The binder covers a largely hydrophobic patch on the catalytic domain of a resolvase/invertase-type recombinase from Gammaproteobacteria. One target helix and the neighbouring loops and strand form this surface, and the 67-residue minibinder lays two helices against it. Nothing here is measured in a lab: structures and outcomes alike come from computer predictions.

Target sequence: MALIGYARVSTQEQDLEAQVAALERHGCEKMFSGKQSGNSLDNVKKLDDLLDYIREGDVVCVTKLDRLGRSLKGIMTAIDGIHSKGAALTTLDGVINSADDSPFGNA

Starting binder: QREEKLKEALEDLKEALKIFKRYLKRYRKLASSSPDSEEARRKMRKMMKFIKIYIKAMIRFLQKLLQ

This is the structural model for those sequences.
């Protein structure tokens, strides 16, 4: 079991370094990150790299759900990919919590 | 401009609902055809966890649209 961080930013209002720092503070020791510029294929490849790396029992961590995709369809497709690998998903803002819903989560 | 964003969000939600409906169909099929086995129960518990995650993702999406 490993905590796997995934960070993603657009070209606007970006703070990739802050996302990575928050994920590292949470305990993620493997990080998948990348910069998205409009229709960049690099962002698609980075998610595929994450999905190829994770395995049953791993926990994928993101700062918030919209880091998984630009659209709800994209986000749900990513969640489905994580599930198919037998991994779990946690968001640092408390919307998704693999342990429990905390009233004092990072939301 | 805002109207176009709402139309895009509606189409996005419709596509996301197709994904969710297919997942629910798989869950119902497993529930209706499964023998009472430990493997089937474990799989169904895992799928229920993800059903909750899908629902939370859709709720959060809608909340952001209303803000």
């Amino acid at each position: 079991m490993a905590l796997i961080g995934y960070a993603r930013v657009s070209t606007q209002e970006q703070d990739l370094e802050a996302q990575v720092a928050a994920l590292e503070r949470h305990g993620c020791e493997k990080m998948f990150s990348g910069k998205q510029s409009g229709n960049s294929l690099d962002n698609v490849k980075k998610l595929d790299d994450l999905l190829d790396y994770i395995r049953e029992g791993d926990v994928v961590c993101v700062t918030k759900l919209d880091r998984l995709g630009r659209s709800l369809k994209g986000i749900m497709t990513a969640i489905d990919g994580i599930h198919s690998k037998g991994a779990a998903l946690t968001t640092l803002d408390g919307v998704i919590n693999s342990a429990d819903d905390s009233p004092f989560g990072n939301a | 401009q805002r109207e176009e964003k709402l139309k895009e969000a509606l189409e996005d939600l419709k596509e996301a609902l197709k994904i969710f409906k297919r997942y629910l169909k798989r869950y119902r099929k497993l529930a209706s055809s499964s023998p009472d086995s430990e493997e089937a129960r474990r799989k169904m518990r895992k799928m229920m966890k993800f059903i909750k995650i899908y629902i939370k993702a859709m709720i959060r999406f809608l909340q952001k649209l209303l803000q």

Every swap is in the binder. Each mutant is made from, and compared with, the working design, meaning the best one so far.

## Mutant 1

Binder Asp12 rests against target Ser71 and Leu72 and hydrogen-bonds to the backbone of Leu72 and Lys73, while binder Phe50 lies on target Ile79 and His83. What does D12E/F50H do?

It underperforms in silico. Glu12 loses the Lys73 bond and the packing against Leu72, His50 leaves Ile79, and binder Tyr23 shifts from target His83 to Asp80. The longer glutamate may fit the start of the target helix less neatly, though either swap could be responsible.

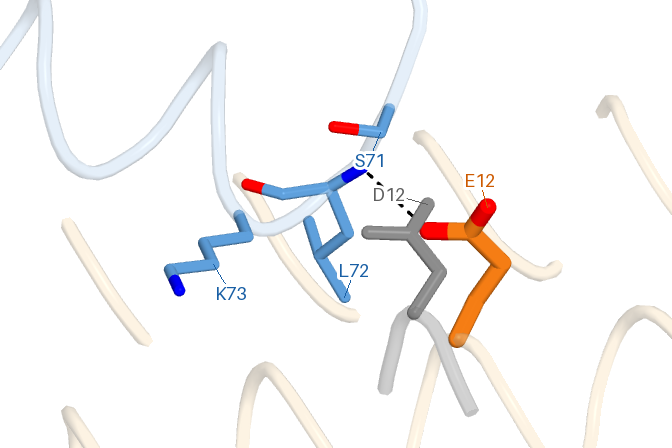
D12E near target Ser71, Leu72 and Lys73, with the old side chain gray, the new one orange and target residues blue. The close-ups each come from a single predicted structure, whose polar contacts are dashed; the description keeps to bonds found in a majority of the models.

## Mutant 2

On the binder's second helix, Ile53 touches target Ile79 and Ile96, and Phe61 touches target Leu72. How does I53L/F61Y fare?

This mutant underperforms badly in silico, with no reliable placement on the target. Leucine branches differently and tyrosine adds a hydroxyl, so these hydrophobic sites may be sensitive to shape or polarity.

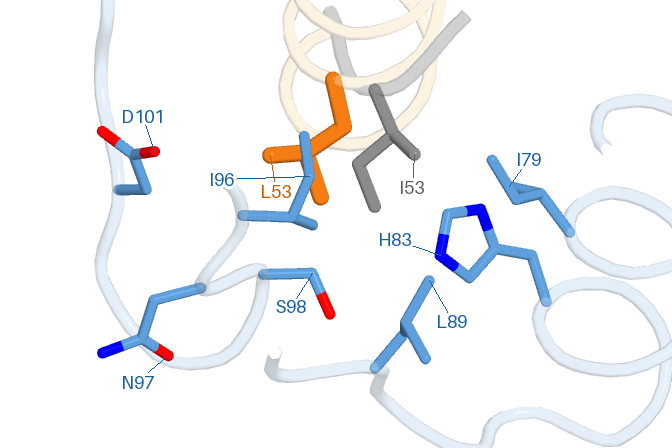
I53L among target residues including Ile79, Leu89 and Ile96.

## Mutant 3

Near the binder's end, Lys64 forms a salt bridge with target Asp66. What follows from K64H?

The swap underperforms by a wide margin in silico, leaving the binding mode uncertain. Histidine is shorter and mostly uncharged, so it is probably a poor partner for the aspartate.

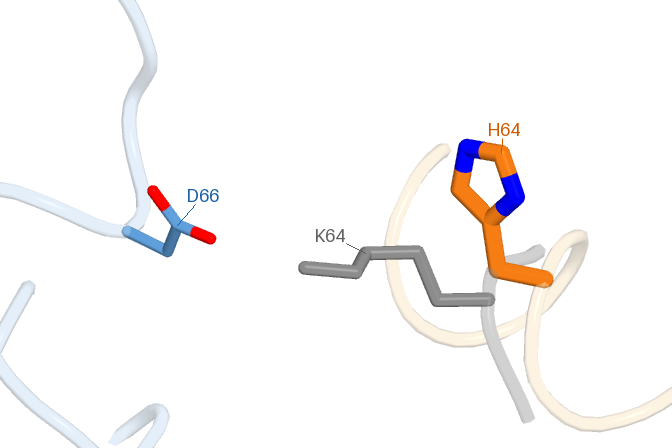
K64H beside target Asp66.

## Mutant 4

Binder Met58 sits against target Leu72 and Met76, with binder Phe61 also on Leu72. Where does M58E/F61L leave the design?

In silico it underperforms severely, and no dependable complex emerges. Burying glutamate's charge against hydrophobic side chains is likely costly, but losing the aromatic ring could matter too.

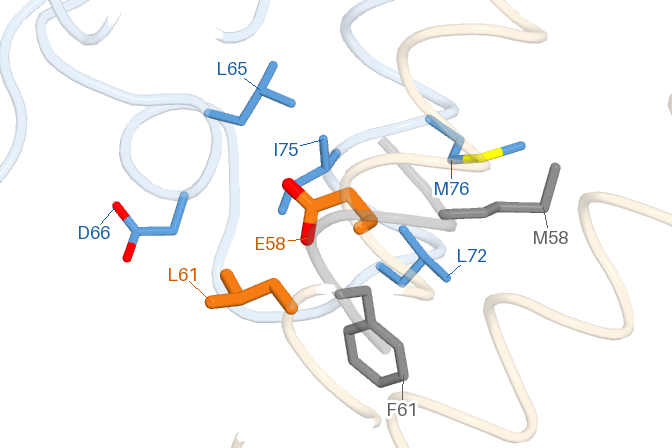
M58E/F61L laid onto the earlier design's pose, near target Leu72, Ile75 and Met76.

## Mutant 5

Ala16, on the binder's first helix, meets target Leu72 and Met76, and binder Phe61 shares Leu72. What is the effect of A16Y/F61W?

The pair underperforms heavily in silico and has no well-defined pose. Both swaps add bulk around Leu72, which may hold the helices off the target.

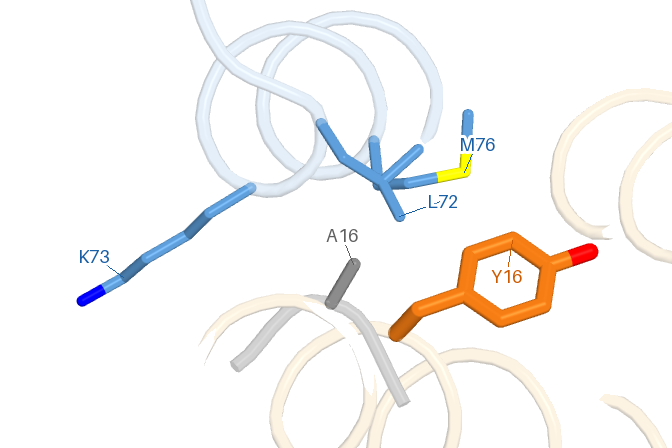
A16Y beside target Leu72, Lys73 and Met76.

## Mutant 6

Binder Tyr54 lies across target Met76, Ile79 and Asp80, hydrogen-bonding to Asp80. How does Y54V compare?

Valine underperforms sharply in silico, with no trustworthy docking. Short and branched close to the backbone, it probably cannot fill the space across Met76 and Ile79.

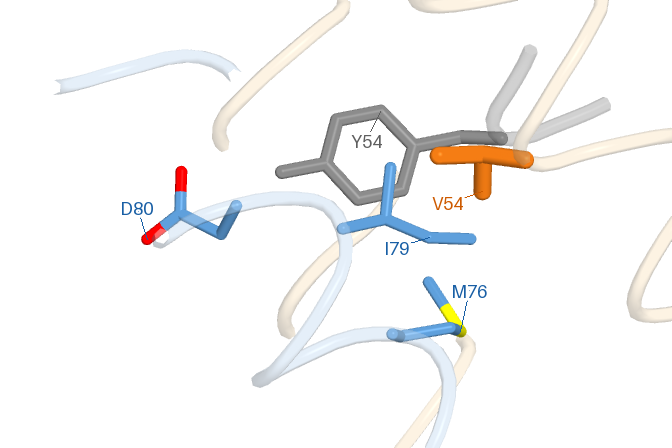
Y54V facing target Met76, Ile79 and Asp80.

## Mutant 7

The same binder tyrosine, with its contacts to target Met76, Ile79 and Asp80, changes again. How does Y54M compare?

Methionine outperforms tyrosine in silico, and the mutant becomes the working design. Met54 touches the same target residues without the hydrogen bond, so that bond is dispensable. Binder Phe20 now reaches target Met76 as Ala16 leaves it, while binder Met47 and Phe50 gain target His83 and Ile82, respectively. A long, flexible hydrophobic chain seems to fill the site while letting its neighbours settle.

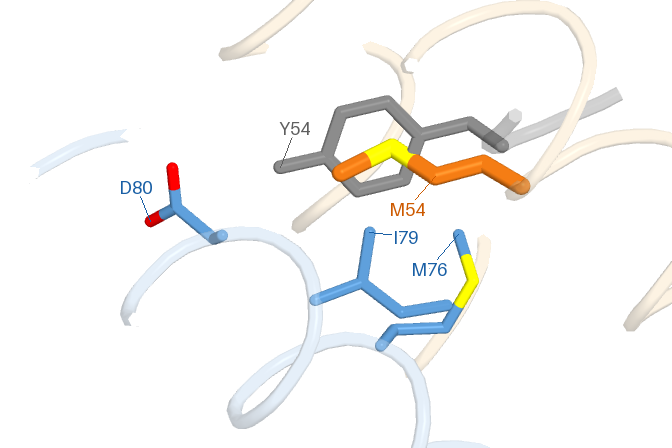
Y54M facing target Met76, Ile79 and Asp80.

## Mutant 8

Binder Ile53 now nestles among target Leu65, Ile79, Leu89 and Ile96, and binder Phe61 remains on target Leu72. What comes of I53G/F61N?

The result underperforms drastically in silico, and its position on the target is unresolved. Glycine would leave a hollow and loosen the helix, while asparagine puts a polar group against leucine. Either could explain the drop.

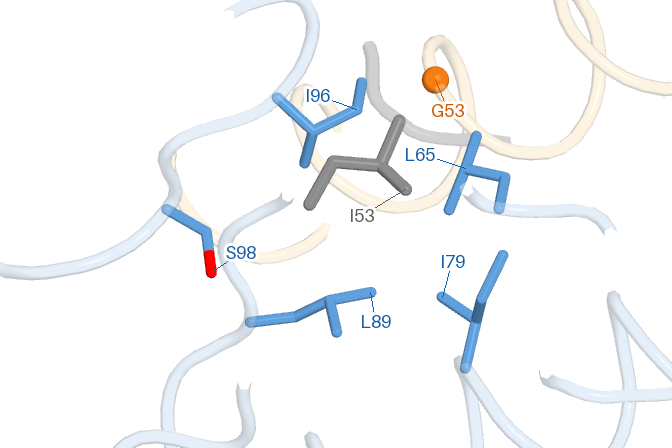
I53G laid onto the earlier design's pose, near target Leu65, Ile79, Leu89 and Ile96.

## Mutant 9

Binder Glu15 leans on target Lys73. What happens with E15R?

The mutant performs about the same in silico and is not kept. Arg15 still leans on Lys73, suggesting that the contact depends little on charge. Elsewhere, binder Arg60 gains a salt bridge with target Asp93, while binder Phe50 and Ile53 lose some packing.

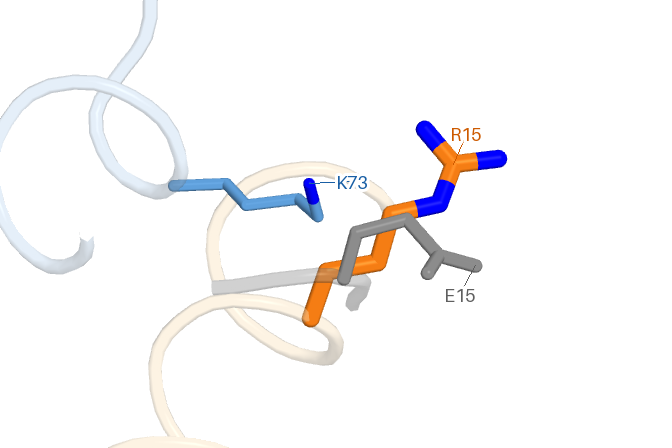
E15R beside target Lys73.

## Mutant 10

Binder Ala16 touches target Leu72, and binder Tyr23 stacks against and hydrogen-bonds to target His83. How does A16W/Y23Q do?

It underperforms greatly in silico, yielding no convincing pose. Tryptophan may crowd the small site, as tyrosine may have earlier, but glutamine also removes the ring that meets His83.

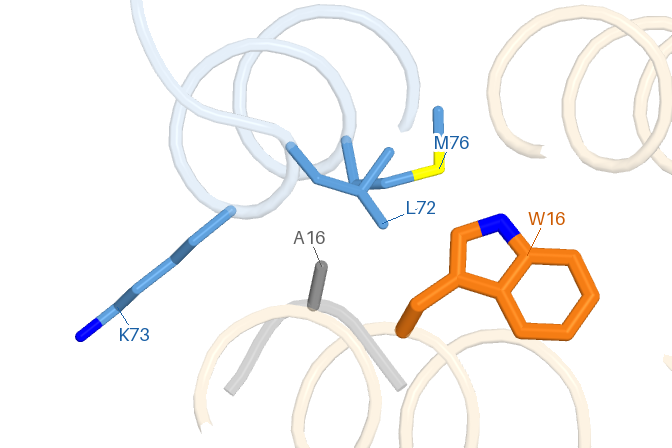
A16W beside target Leu72, Lys73 and Met76.

## Mutant 11

Binder Leu13 only grazes target Leu72. What does L13N bring?

This swap underperforms in silico. Asn13 grazes Leu72 too, so its own contacts do not explain the result. Farther away, binder Met47, Phe50 and Ile53 lose some packing, although Asp12 and Tyr23 gain hydrogen bonds. Asparagine is a poor helix former and may unsettle the binder's fold.

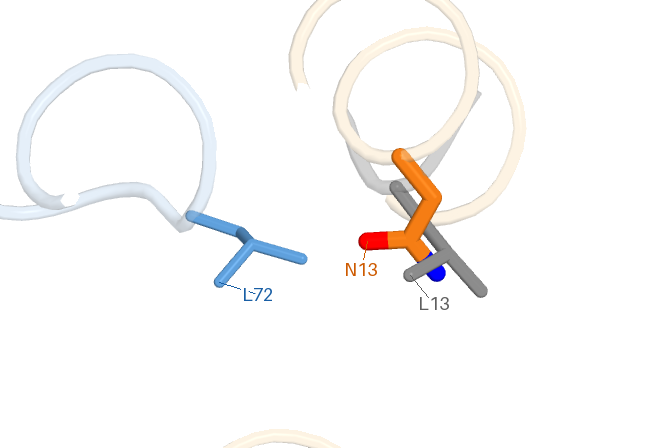
L13N near target Leu72.

## Mutant 12

On the binder's second helix, Lys46 hydrogen-bonds to the backbone of target Gly86 and Ala87, and Met47 touches target His83. What does K46R/M47L change?

Together they outperform the working design in silico, and both are carried forward. Arg46 bonds to the backbone of His83 and Ala87 and lies against His83 and Gly86, while Leu47 only brushes His83. Target Asp80 trades binder Arg26 for Arg22, gains a bond from Tyr23 and loses contact with Met54. Arginine's broad guanidinium group plausibly suits the carbonyls at the end of the target helix, but neither swap is tested alone.

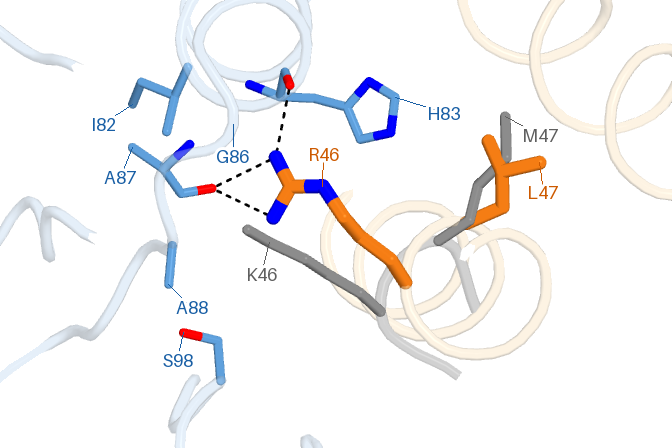
K46R/M47L near target Ile82, His83, Gly86 and Ala87.

## Mutant 13

Binder Phe50 covers target Ile79, Ile82 and His83. How does F50T fare?

It roughly ties in silico, so Phe50 stays. Thr50 gives up both isoleucines but touches and hydrogen-bonds to His83, which loses its bond to binder Tyr23. The new polar contact may offset the lost packing. This also hints that losing Ile79 is not enough to explain the D12E/F50H result.

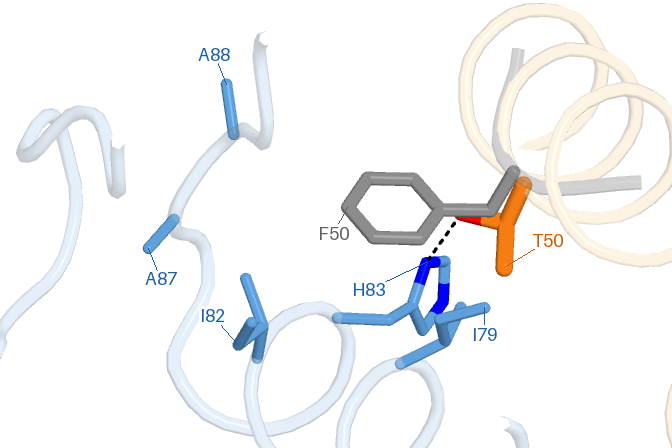
F50T near target Ile79, Ile82 and His83.

## Mutant 14

Binder Ile19 rests on target Met76, while binder Arg46 touches target His83 and Gly86 and bonds to the backbone of His83 and Ala87. What is the outcome of I19R/R46F?

The combination underperforms in silico. Arg19 keeps Met76 and adds a hydrogen bond to target Thr77 and a salt bridge to Asp80. Phe46 spreads onto target Ala87, Pro103 and Phe104 but cannot make arginine's hydrogen bonds, and binder Asp12 loses its bonds to the target backbone. The lost bonds at both ends of the helix may outweigh the new contacts.

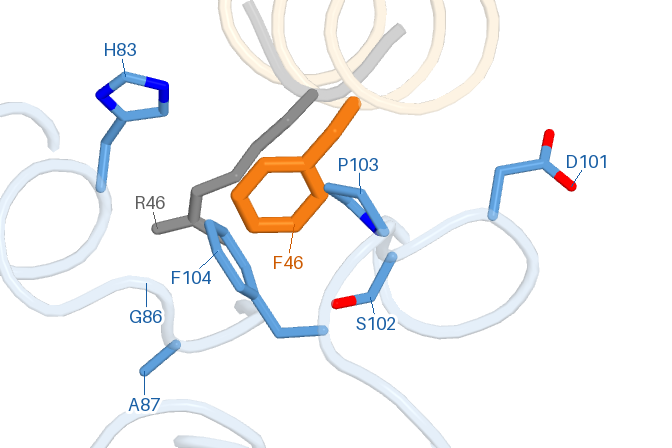
R46F near target His83, Gly86, Ala87, Pro103 and Phe104.

## Mutant 15

Binder Phe50 contacts target Ile79, Ile82 and His83, and binder Ile53 contacts target Ile79, Leu89 and Ile96. How does F50Y/I53V compare?

In silico, the mutant underperforms. Tyr50 retains only His83, Val53 trades Leu89 for His83, and binder Arg46 loses its bonds to target His83 and Ala87. Valine may underfill its pocket, or tyrosine's hydroxyl may displace the arginine.

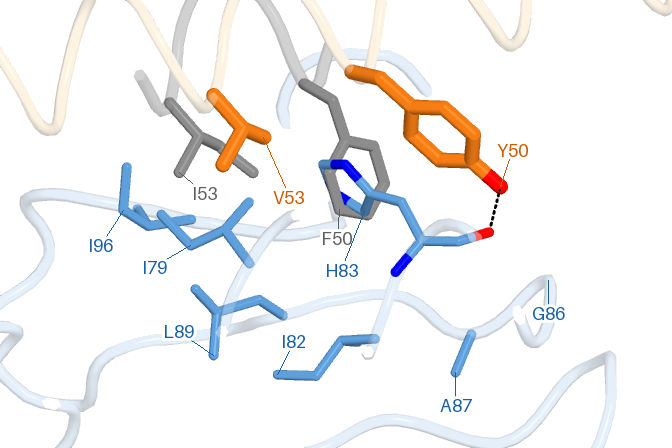
F50Y/I53V near target Ile79, Ile82, His83, Leu89 and Ile96.

## Mutant 16

Leu24 and Lys25, on the binder's first helix, have no consistent contact with the target. What does L24V/K25R do?

Performance in silico is essentially unchanged, and the swaps are dropped. Neither new side chain engages the target, and each resembles the old one chemically, which likely accounts for the tie.

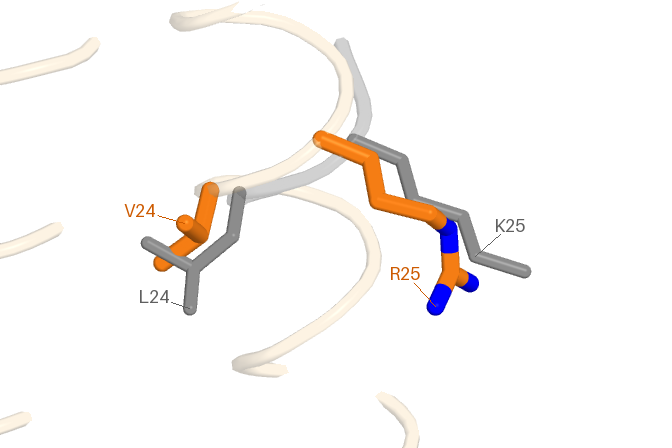
L24V/K25R, with no target residue close enough to be drawn.

## Mutant 17

Binder Lys49 hydrogen-bonds to the backbone of target Ser98, and binder Met58 lies on target Leu72 and Met76. What results from K49T/M58K?

It underperforms steeply in silico, without a credible bound arrangement. As with glutamate earlier, a charge at position 58 probably suits this hydrophobic surface poorly. Threonine may also fall short of Ser98, so the cause is not isolated.

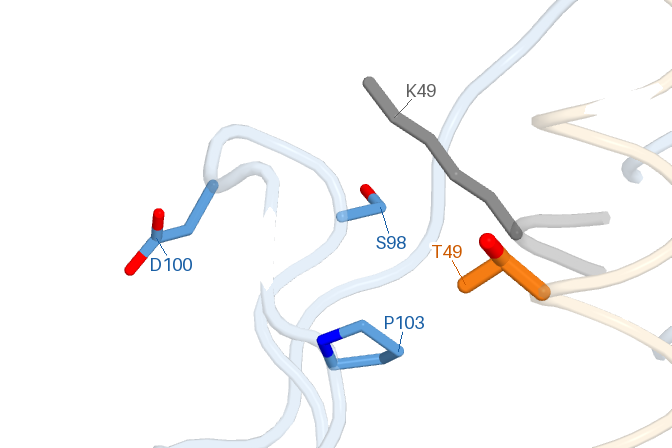
K49T laid onto the earlier design's pose, near target Ser98, Asp100 and Pro103.

## Mutant 18

Binder Ala40 makes no lasting target contact, and binder Lys64 now only skims target Asp66. How does A40G/K64R fare?

The mutant matches the working design in silico and is not adopted. Gly40 stays clear of the target, Arg64 forms a salt bridge with Asp66, and binder Lys56 loses its packing on target Val95. A long positive side chain appears acceptable at 64, though the bridge brings no evident net gain.

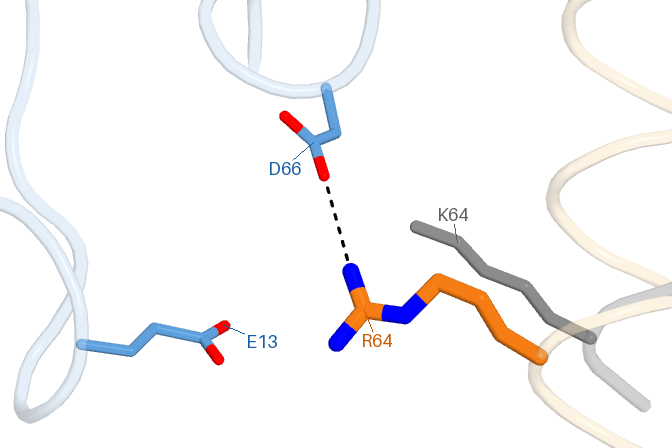
K64R near target Glu13 and Asp66.

## What the target wants

The best design overall carries K46R/M47L/Y54M. It far outperforms the starting binder in silico, and its interface is predicted with confidence.

Final binder: QREEKLKEALEDLKEALKIFKRYLKRYRKLASSSPDSEEARRKMRRLMKFIKIMIKAMIRFLQKLLQ

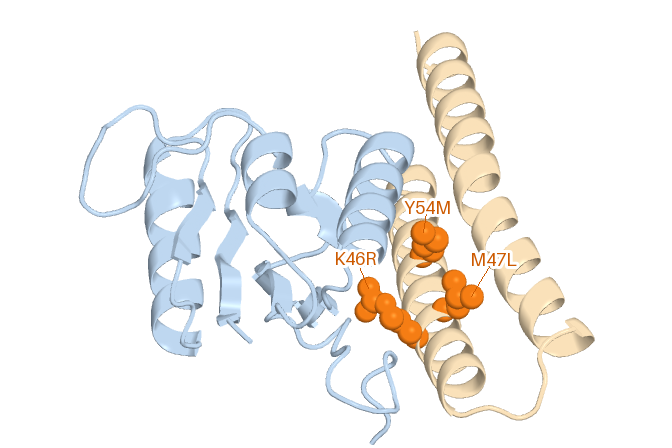
The final complex, with the target pale blue, the binder pale orange and side chains that differ from the start as orange spheres.

The predictions favor a closely fitted hydrophobic centre. Binder Ala16, Ile19, Phe20, Met58 and Phe61 cover target Leu72 and Met76, while binder Ile53 fits among target Ile79, Leu89 and Ile96. Between them, position 54 prefers flexible methionine to tyrosine, and valine fares far worse. The modelled preferences are for a small residue at 16, an uncharged one at 58, isoleucine at 53 and phenylalanine at 61, although these all rest on paired swaps.

Around that centre, the predictions favor polar groups that meet the target's backbone: Asp12 at one end of the target helix and Arg46, introduced with Leu47, at the other. Binder Arg22 and Tyr23 engage target Asp80, with Tyr23 also on His83, and position 64 takes lysine or arginine near target Asp66. Position 15 tolerates either charge, and 50 accepts phenylalanine or threonine.

The changes to avoid, by these predictions, are bulk or charge against target Leu72 and Met76, short side chains at binder 53 and 54, histidine at 64, asparagine at 13, and new contacts that come at the expense of the backbone hydrogen bonds.